# A helical minibinder against a Zoopagales COX assembly protein

The binder covered a mostly helical face of COX assembly mitochondrial protein from Zoopagales, where hydrophobic side chains lay among charged and polar ones. It had 90 residues and reached this face mainly through helices 1 and 3.

Target sequence: MHTLTRQEEEQLLTEFQKRARKHCDPAIKAFADCATGRTVSVIWACRPLQREMNACLKSYGESGELERMKLELLRQKRARAAAASQASTAETRSE

Starting binder: SEEEMLEFIDMAIEFLKDMGEQYPDAIDKKELENAIKELKEAKKDIRDGYKKGKDKSEIKKKFDKLAKNFSNFFQKLLKKFLEQRKKDQQ

Predicted structure:
């Protein structure tokens, strides 16, 4: 259990992206409010807000949070395996 | 003017690229790539038209249709963007 499966990595990335959007929600809301009701003018009228939103999401992507989430999931997998081994040992002794 | 039309198209391309990278779950990548491709092709057509001295009113007519198509596509994109935001808050 020293590596993540492909499914675990995909689920982790999905959760990471959700956390990024929650962290940057004020910037996302500001852009969405500017863009609502606009047509072509959104490209220049909301461009600074789009850039601020993107900068926030990019900064979160560079924060190391995804790597920390991977390490925590690996730590949890090791703890679960250790608990299962201890439970098996305890069961053997009580016999 | 040619400069304004080309600037709009460049800004639209970058705008769409940025939207696709930030919200991959809410945006159909194939539709986004097709929209960007159409903008790039239109940029080339407009630039070539000006080089060849084509009728400026026909070039503008094509640009206006492009801008309307972009607006319609962006409204679809914005709707999905807002739906994703609502789901994230639940």
């Amino acid at each position: 259990m020293h590596t993540l499966t492909r499914q675990e990595e995909e689920q982790l990335l999905t959760e990471f992206q959700k956390r990024a959007r929650k962290h940057c929600d004020p910037a996302i809301k500001a852009f969405a409010d500017c863009a609502t009701g606009r047509t072509v003018s959104v490209i220049w009228a909301c461009r600074p807000l789009q850039r601020e939103m993107n900068a926030c999401l990019k900064s979160y992507g560079e924060s190391g949070e995804l790597e920390r989430m991977k390490l925590e999931l690996l730590r949890q997998k090791r703890a679960r395996a250790a608990a299962a081994s201890q439970a098996s040992t305890a069961e053997t002794r009580s016999e | 003017s040619e400069e304004e039309m080309l600037e709009f198209i460049d800004m639209a391309i970058e705008f769409l690229k940025d939207m696709g990278e930030q919200y991959p779950d809410a945006i159909d990548k194939k539709e986004l790539e097709n929209a960007i491709k159409e903008l790039k092709e239109a940029k080339k057509d407009i630039r070539d038209g000006y080089k060849k001295g084509k009728d400026k009113s026909e070039i503008k007519k094509k640009f206006d249709k492009l801008a309307k198509n972009f607006s319609n596509f962006f409204q679809k994109l914005l709707k999905k963007f807002l739906e994703q935001r609502k789901k994230d808050q639940q």

Every structure and binding outcome here was computed, and none was measured. Each mutant was built on, and compared with, the reference, meaning the best design up to that point. Residues belong to the binder unless marked as the target's.

## 1. Y23V/D25E/D88N

My read on Y23V/D25E/D88N was a large loss in predicted affinity. In helix 3, D88 had formed a salt bridge with target R21, which neutral asparagine only grazed. In the loop, V23 lost tyrosine's faint contacts and E25 stayed peripheral. The missing charge was a plausible cause, though no swap was isolated.

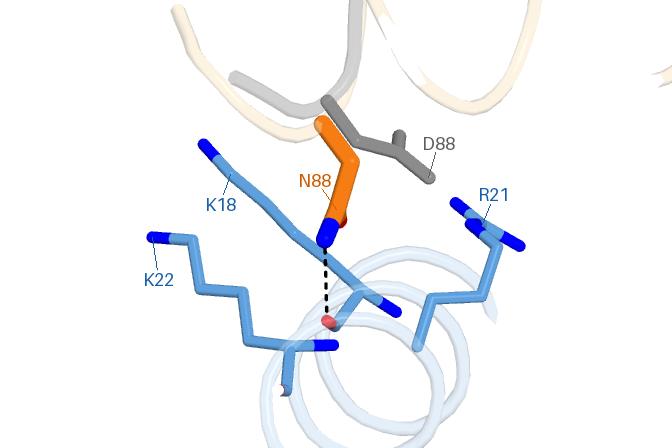
D88N near target K18, R21 and K22, with the old side chain gray, the new one orange and target residues blue. Throughout, dashed lines are the polar contacts of just the one model drawn; only those that persist from model to model count as bonds in the text.

## 2. Q22F/F81Y/D88S

In summary, Q22F/F81Y/D88S was a major predicted setback. The pose shifted, and F22 in helix 1 left target N54 for F16, A20 and R21, keeping L57. In helix 3, Y81 hydrogen-bonded to target D25 but gave up the hydrophobic F31 and M53, while S88 lost the salt bridge. F8 and M11 also left target W44, so the damage was hard to assign.

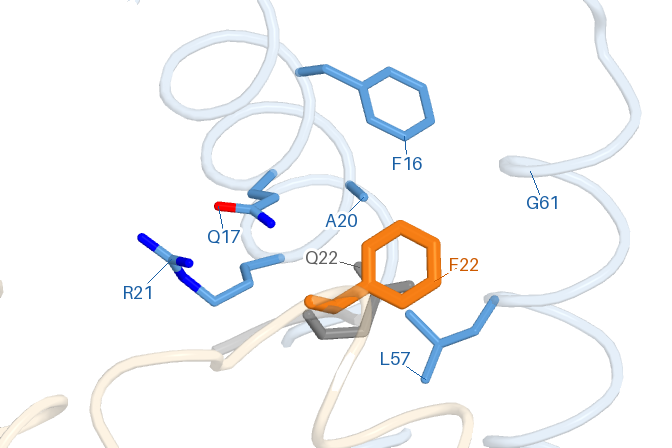
Q22F near target F16, A20, R21 and L57, with the old binder laid onto the new pose.

## 3. Q22Y

Introduced into this binder, Q22Y impaired predicted binding. Glutamine had rested against target N54 and L57; tyrosine lay against A20 and L57 and made backbone hydrogen bonds involving R21 and L57. Along helix 1, E7 gained a salt bridge to target R47, but M11 lost target W44 and F15 lost target V42. Those losses may have outweighed the gains.

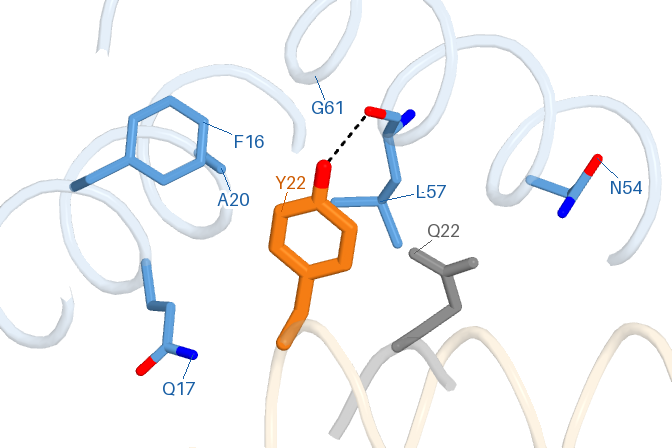
Q22Y among target A20, N54 and L57.

## 4. Q89Y

I read Q89Y as a probable loss in modelled affinity. At the end of helix 3, tyrosine kept glutamine's hydrogen bond to target D25 and added packing against it. The contacts did not explain the decline.

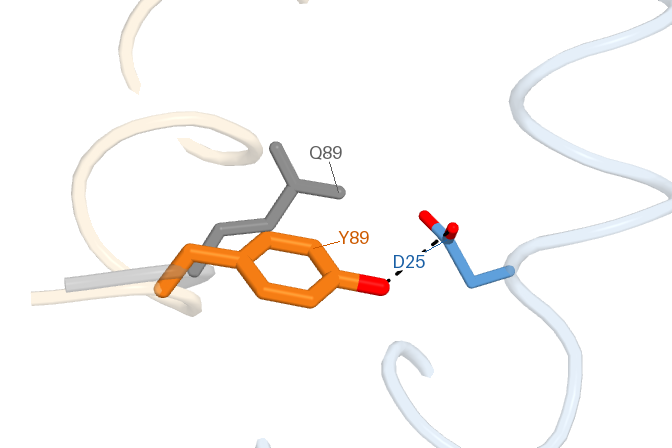
Q89Y beside target D25.

## 5. P24S

P24S amounted to a neutral change in the prediction. Proline and serine both only brushed target Q17 from the loop, so little was at stake. The reference stayed as it was.

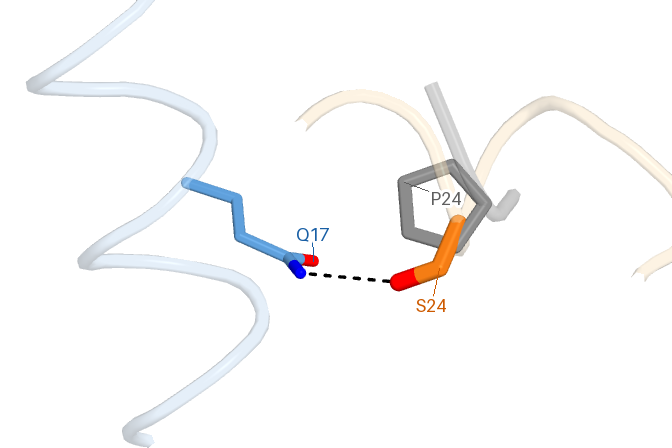
P24S beside target Q17.

## 6. R47M

Placed in this binder, R47M had no clear effect on predicted binding. Neither side chain at this helix 2 position held a target contact, which probably explained the tolerance. The swap was not kept.

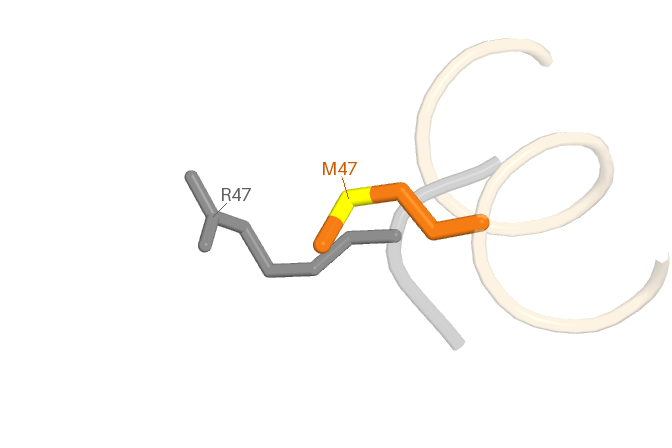
R47M, with no target residue close enough to draw.

## 7. P24S/F81M/L82K

My read on P24S/F81M/L82K was a gain in predicted affinity, and this mutant became the reference. Flexible M81 kept phenylalanine's contacts with target I28, F31 and M53, releasing A32. K82 hydrogen-bonded to target T36, a polar loop residue that leucine had only skimmed, while S24 had no steady contact.

Nearby, F74 gained target F31, L78 gained target A32 and R85 gained target I28, suggesting a better-seated helix 3. P24S had been neutral alone, which pointed toward the other swaps without separating them.

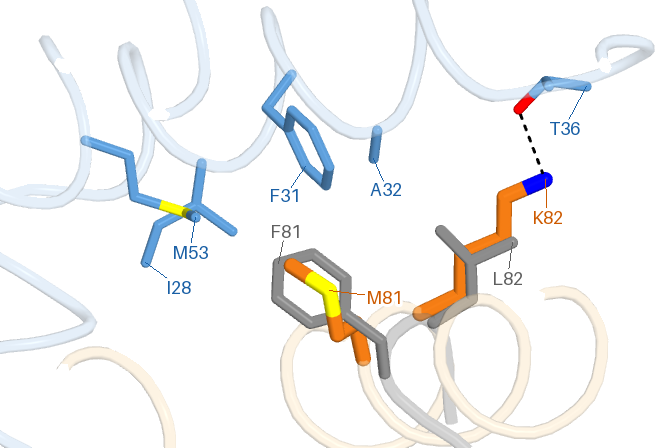
F81M and L82K against target I28, F31, A32, T36 and M53.

## 8. F15L/F74L/D88N

Overall, F15L/F74L/D88N was a predicted setback. F15 and F74 had both met target F31 and V42, from helices 1 and 3. L15 lost target V42, L74 lost target F31 and A35, and M81 slipped off target F31 and M53. Leucine may have been too small for this patch, but N88 also forfeited the salt bridge to target R21.

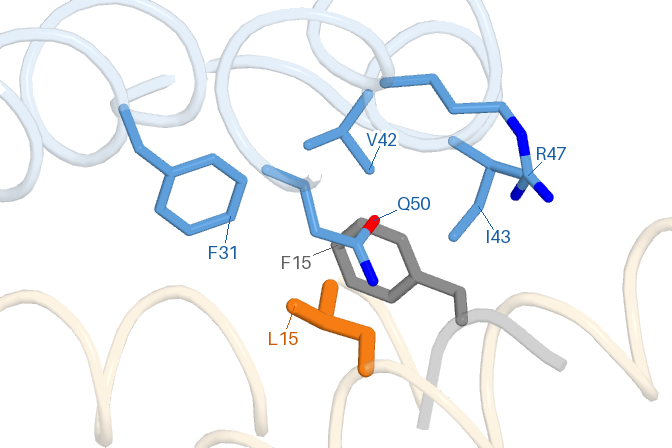
F15L near target F31, V42 and Q50.

## 9. D18Y/F70W/K82L

Brought into the reference, D18Y/F70W/K82L weakened predicted binding. Y18 in helix 1 traded a salt bridge with target R47 for packing against M53 and L57. In helix 3, the bulkier W70 lost target I43, and L82 exchanged the hydrogen bond to target T36 for contact with A32. The new hydrophobic contacts apparently did not cover these combined losses.

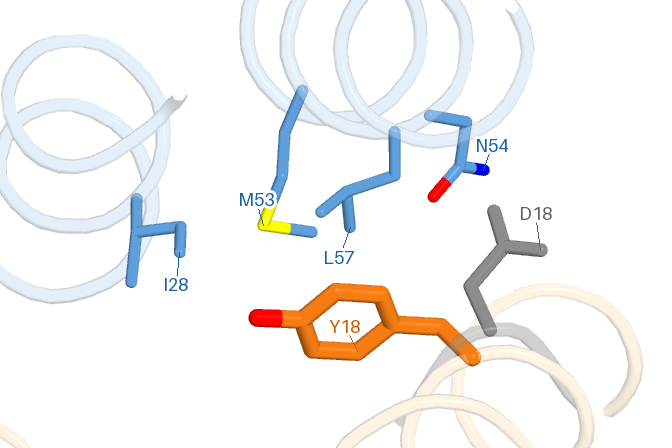
D18Y near target M53, N54 and L57, with the old binder laid onto the new pose.

## 10. A12E/F74Y/Q84D

I judged A12E/F74Y/Q84D a probable loss in computed affinity. E12 pressed a charge against hydrophobic target I43, which alanine had hardly reached. Y74 hydrogen-bonded to the backbone of target A35 but lost F31. D84, already a neighbour of target R21 as glutamine, formed a salt bridge with it, while binder D25 lost its own. Added polarity at the hydrophobic patch may have been the cost.

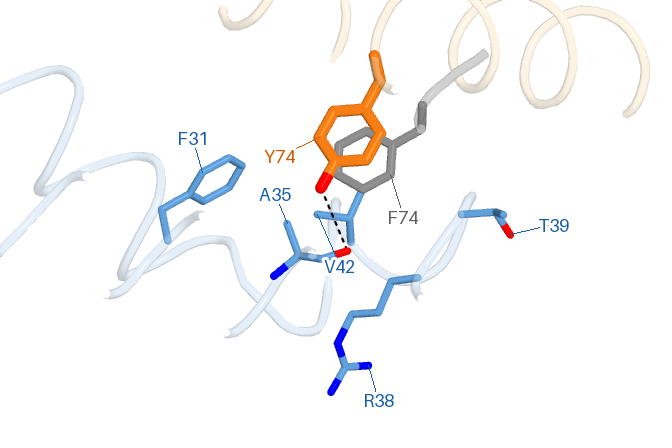
F74Y near target F31, A35 and V42.

## 11. D88E

The verdict on D88E was a predicted setback. Glutamate kept the salt bridge to target R21 and reached K18, but the backbone hydrogen bond with target K22 disappeared. Charge alone therefore seemed insufficient, and aspartate's shorter reach probably fitted better.

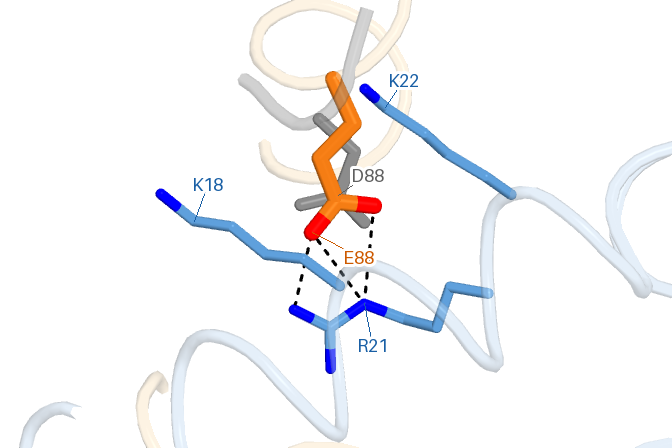
D88E among target K18, R21 and K22.

## 12. Q75K

In this binder, Q75K left predicted binding essentially unchanged and was not kept. Glutamine in helix 3 had hydrogen-bonded to the backbone of target R38, whereas lysine found no lasting partner. That bond appeared dispensable.

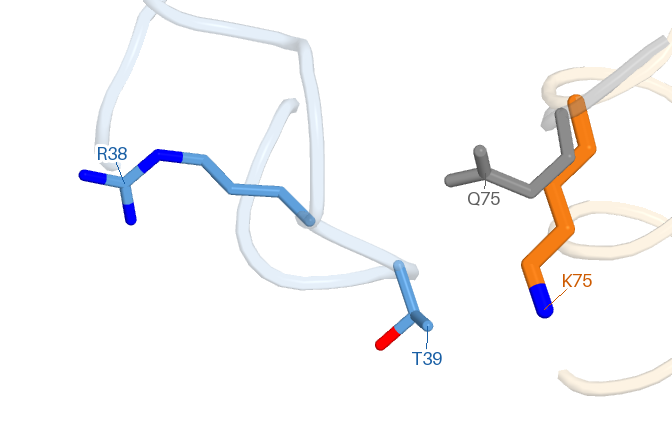
Q75K near target R38 and T39.

## 13. D25T/L78F/M81E

My read on D25T/L78F/M81E was a large loss in predicted affinity. The model could not place the binder reliably, so only the old contacts offered clues. Loop residue D25 had paired with target R21, L78 had fitted against target A32 and A35, and M81 had covered target I28, F31 and M53. Losing an ion pair, crowding the alanines or burying a charge could each have contributed.

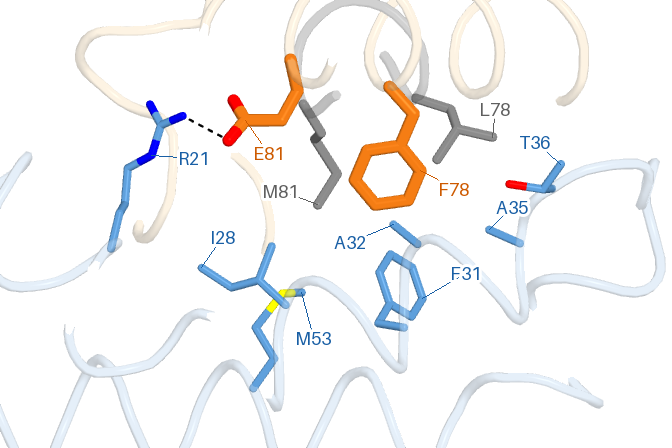
L78F and M81E near target I28, F31, A32, A35 and M53.

## 14. E3K

E3K came out as a neutral change in the prediction and was not kept. Neither residue engaged the target from the start of helix 1, so the charge reversal probably had nothing to disturb.

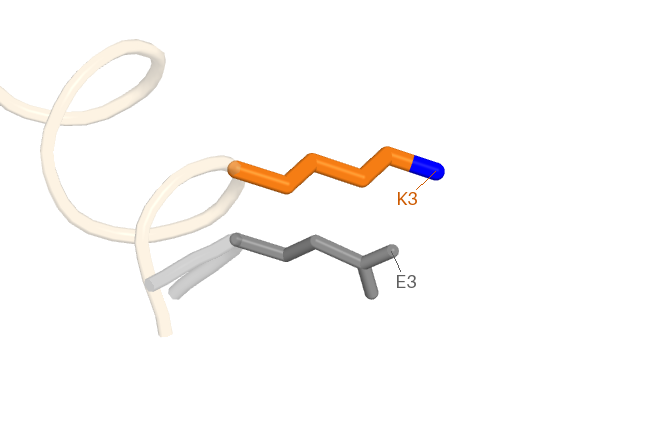
E3K, with no target residue close enough to draw.

## 15. Q22Y

Introduced alongside S24, M81 and K82, Q22Y improved predicted binding and was carried forward. Tyrosine again gave up target N54, lay against A20 and L57, and made backbone hydrogen bonds involving R21 and L57. E4 gained target W44, and E7 formed salt bridges with target R47 and R51, although F8 lost target V40, M11 lost target W44 and F15 lost packing with target Q50.

The same swap had scored as a loss in mutant 3, with the same local contacts. Its value therefore seemed to depend on how the rest of the binder settled.

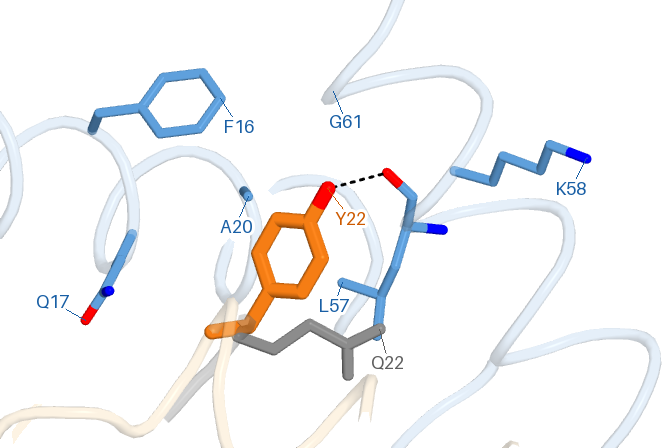
Q22Y near target A20, L57 and G61, with the old binder laid onto the new pose.

## 16. D25E/D55S/S71G

Taken together, D25E/D55S/S71G was predicted to be neutral and was not kept. E25 lost aspartate's hydrogen bond to target T14, G71 in helix 3 retained only a trace of serine's contact with target T39, and loop position 55 stayed off the interface. E4 also left target W44. These contacts seemed to matter little.

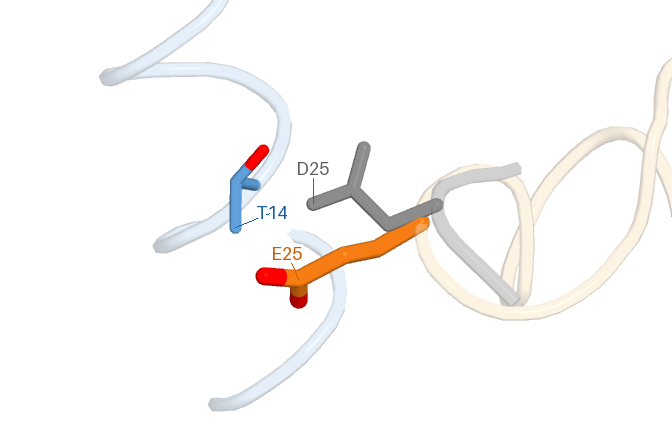
D25E beside target T14.

## What the predictions favored

The best design was mutant 15, carrying Q22Y/P24S/F81M/L82K. It was predicted to bind better than the start, with a confidently modelled interface.

Final binder: SEEEMLEFIDMAIEFLKDMGEYYSDAIDKKELENAIKELKEAKKDIRDGYKKGKDKSEIKKKFDKLAKNFSNFFQKLLKKMKEQRKKDQQ

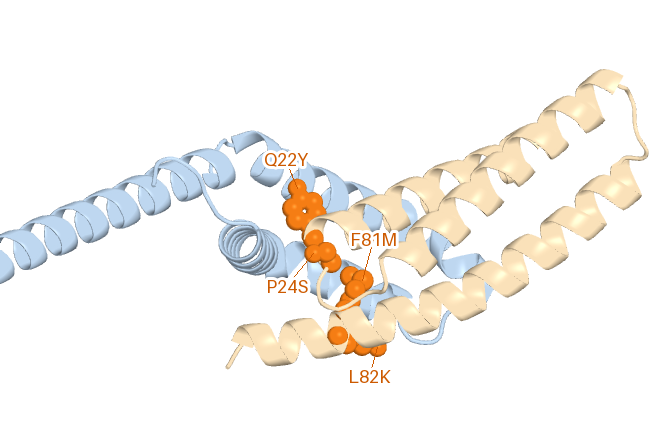
The whole final complex, with the target pale blue, the binder pale orange and side chains that differ from the start as orange spheres.

The predictions favored a hydrophobic centre: phenylalanines at 15 and 74 against target F31, F8 and M11 against target I43, and leucine at 78 over target A32 and A35. Methionine at 81 and a hydrogen-bonding lysine at 82, facing target T36, were favored as part of a group, although M81 was no longer a prominent contact in the final model. Tyrosine at 22, against target A20 and L57, helped only with that group present.

Around the centre, the favored design matched charges, with aspartate at 88 for target R21, glutamate at 7 for target R47 and R51, and arginine at 85 for target D25. Of these, only position 88 was tested, and even glutamate fell short there. Positions 3, 24, 47 and 75 tolerated the swaps tried.

The predictions argued against replacing D88 or putting tyrosine at 89. Less directly, since the swaps came in groups, they argued against shrinking the central phenylalanines, enlarging 70 or 78, and bringing polar or charged side chains onto the hydrophobic patch at 12, 74 or 81.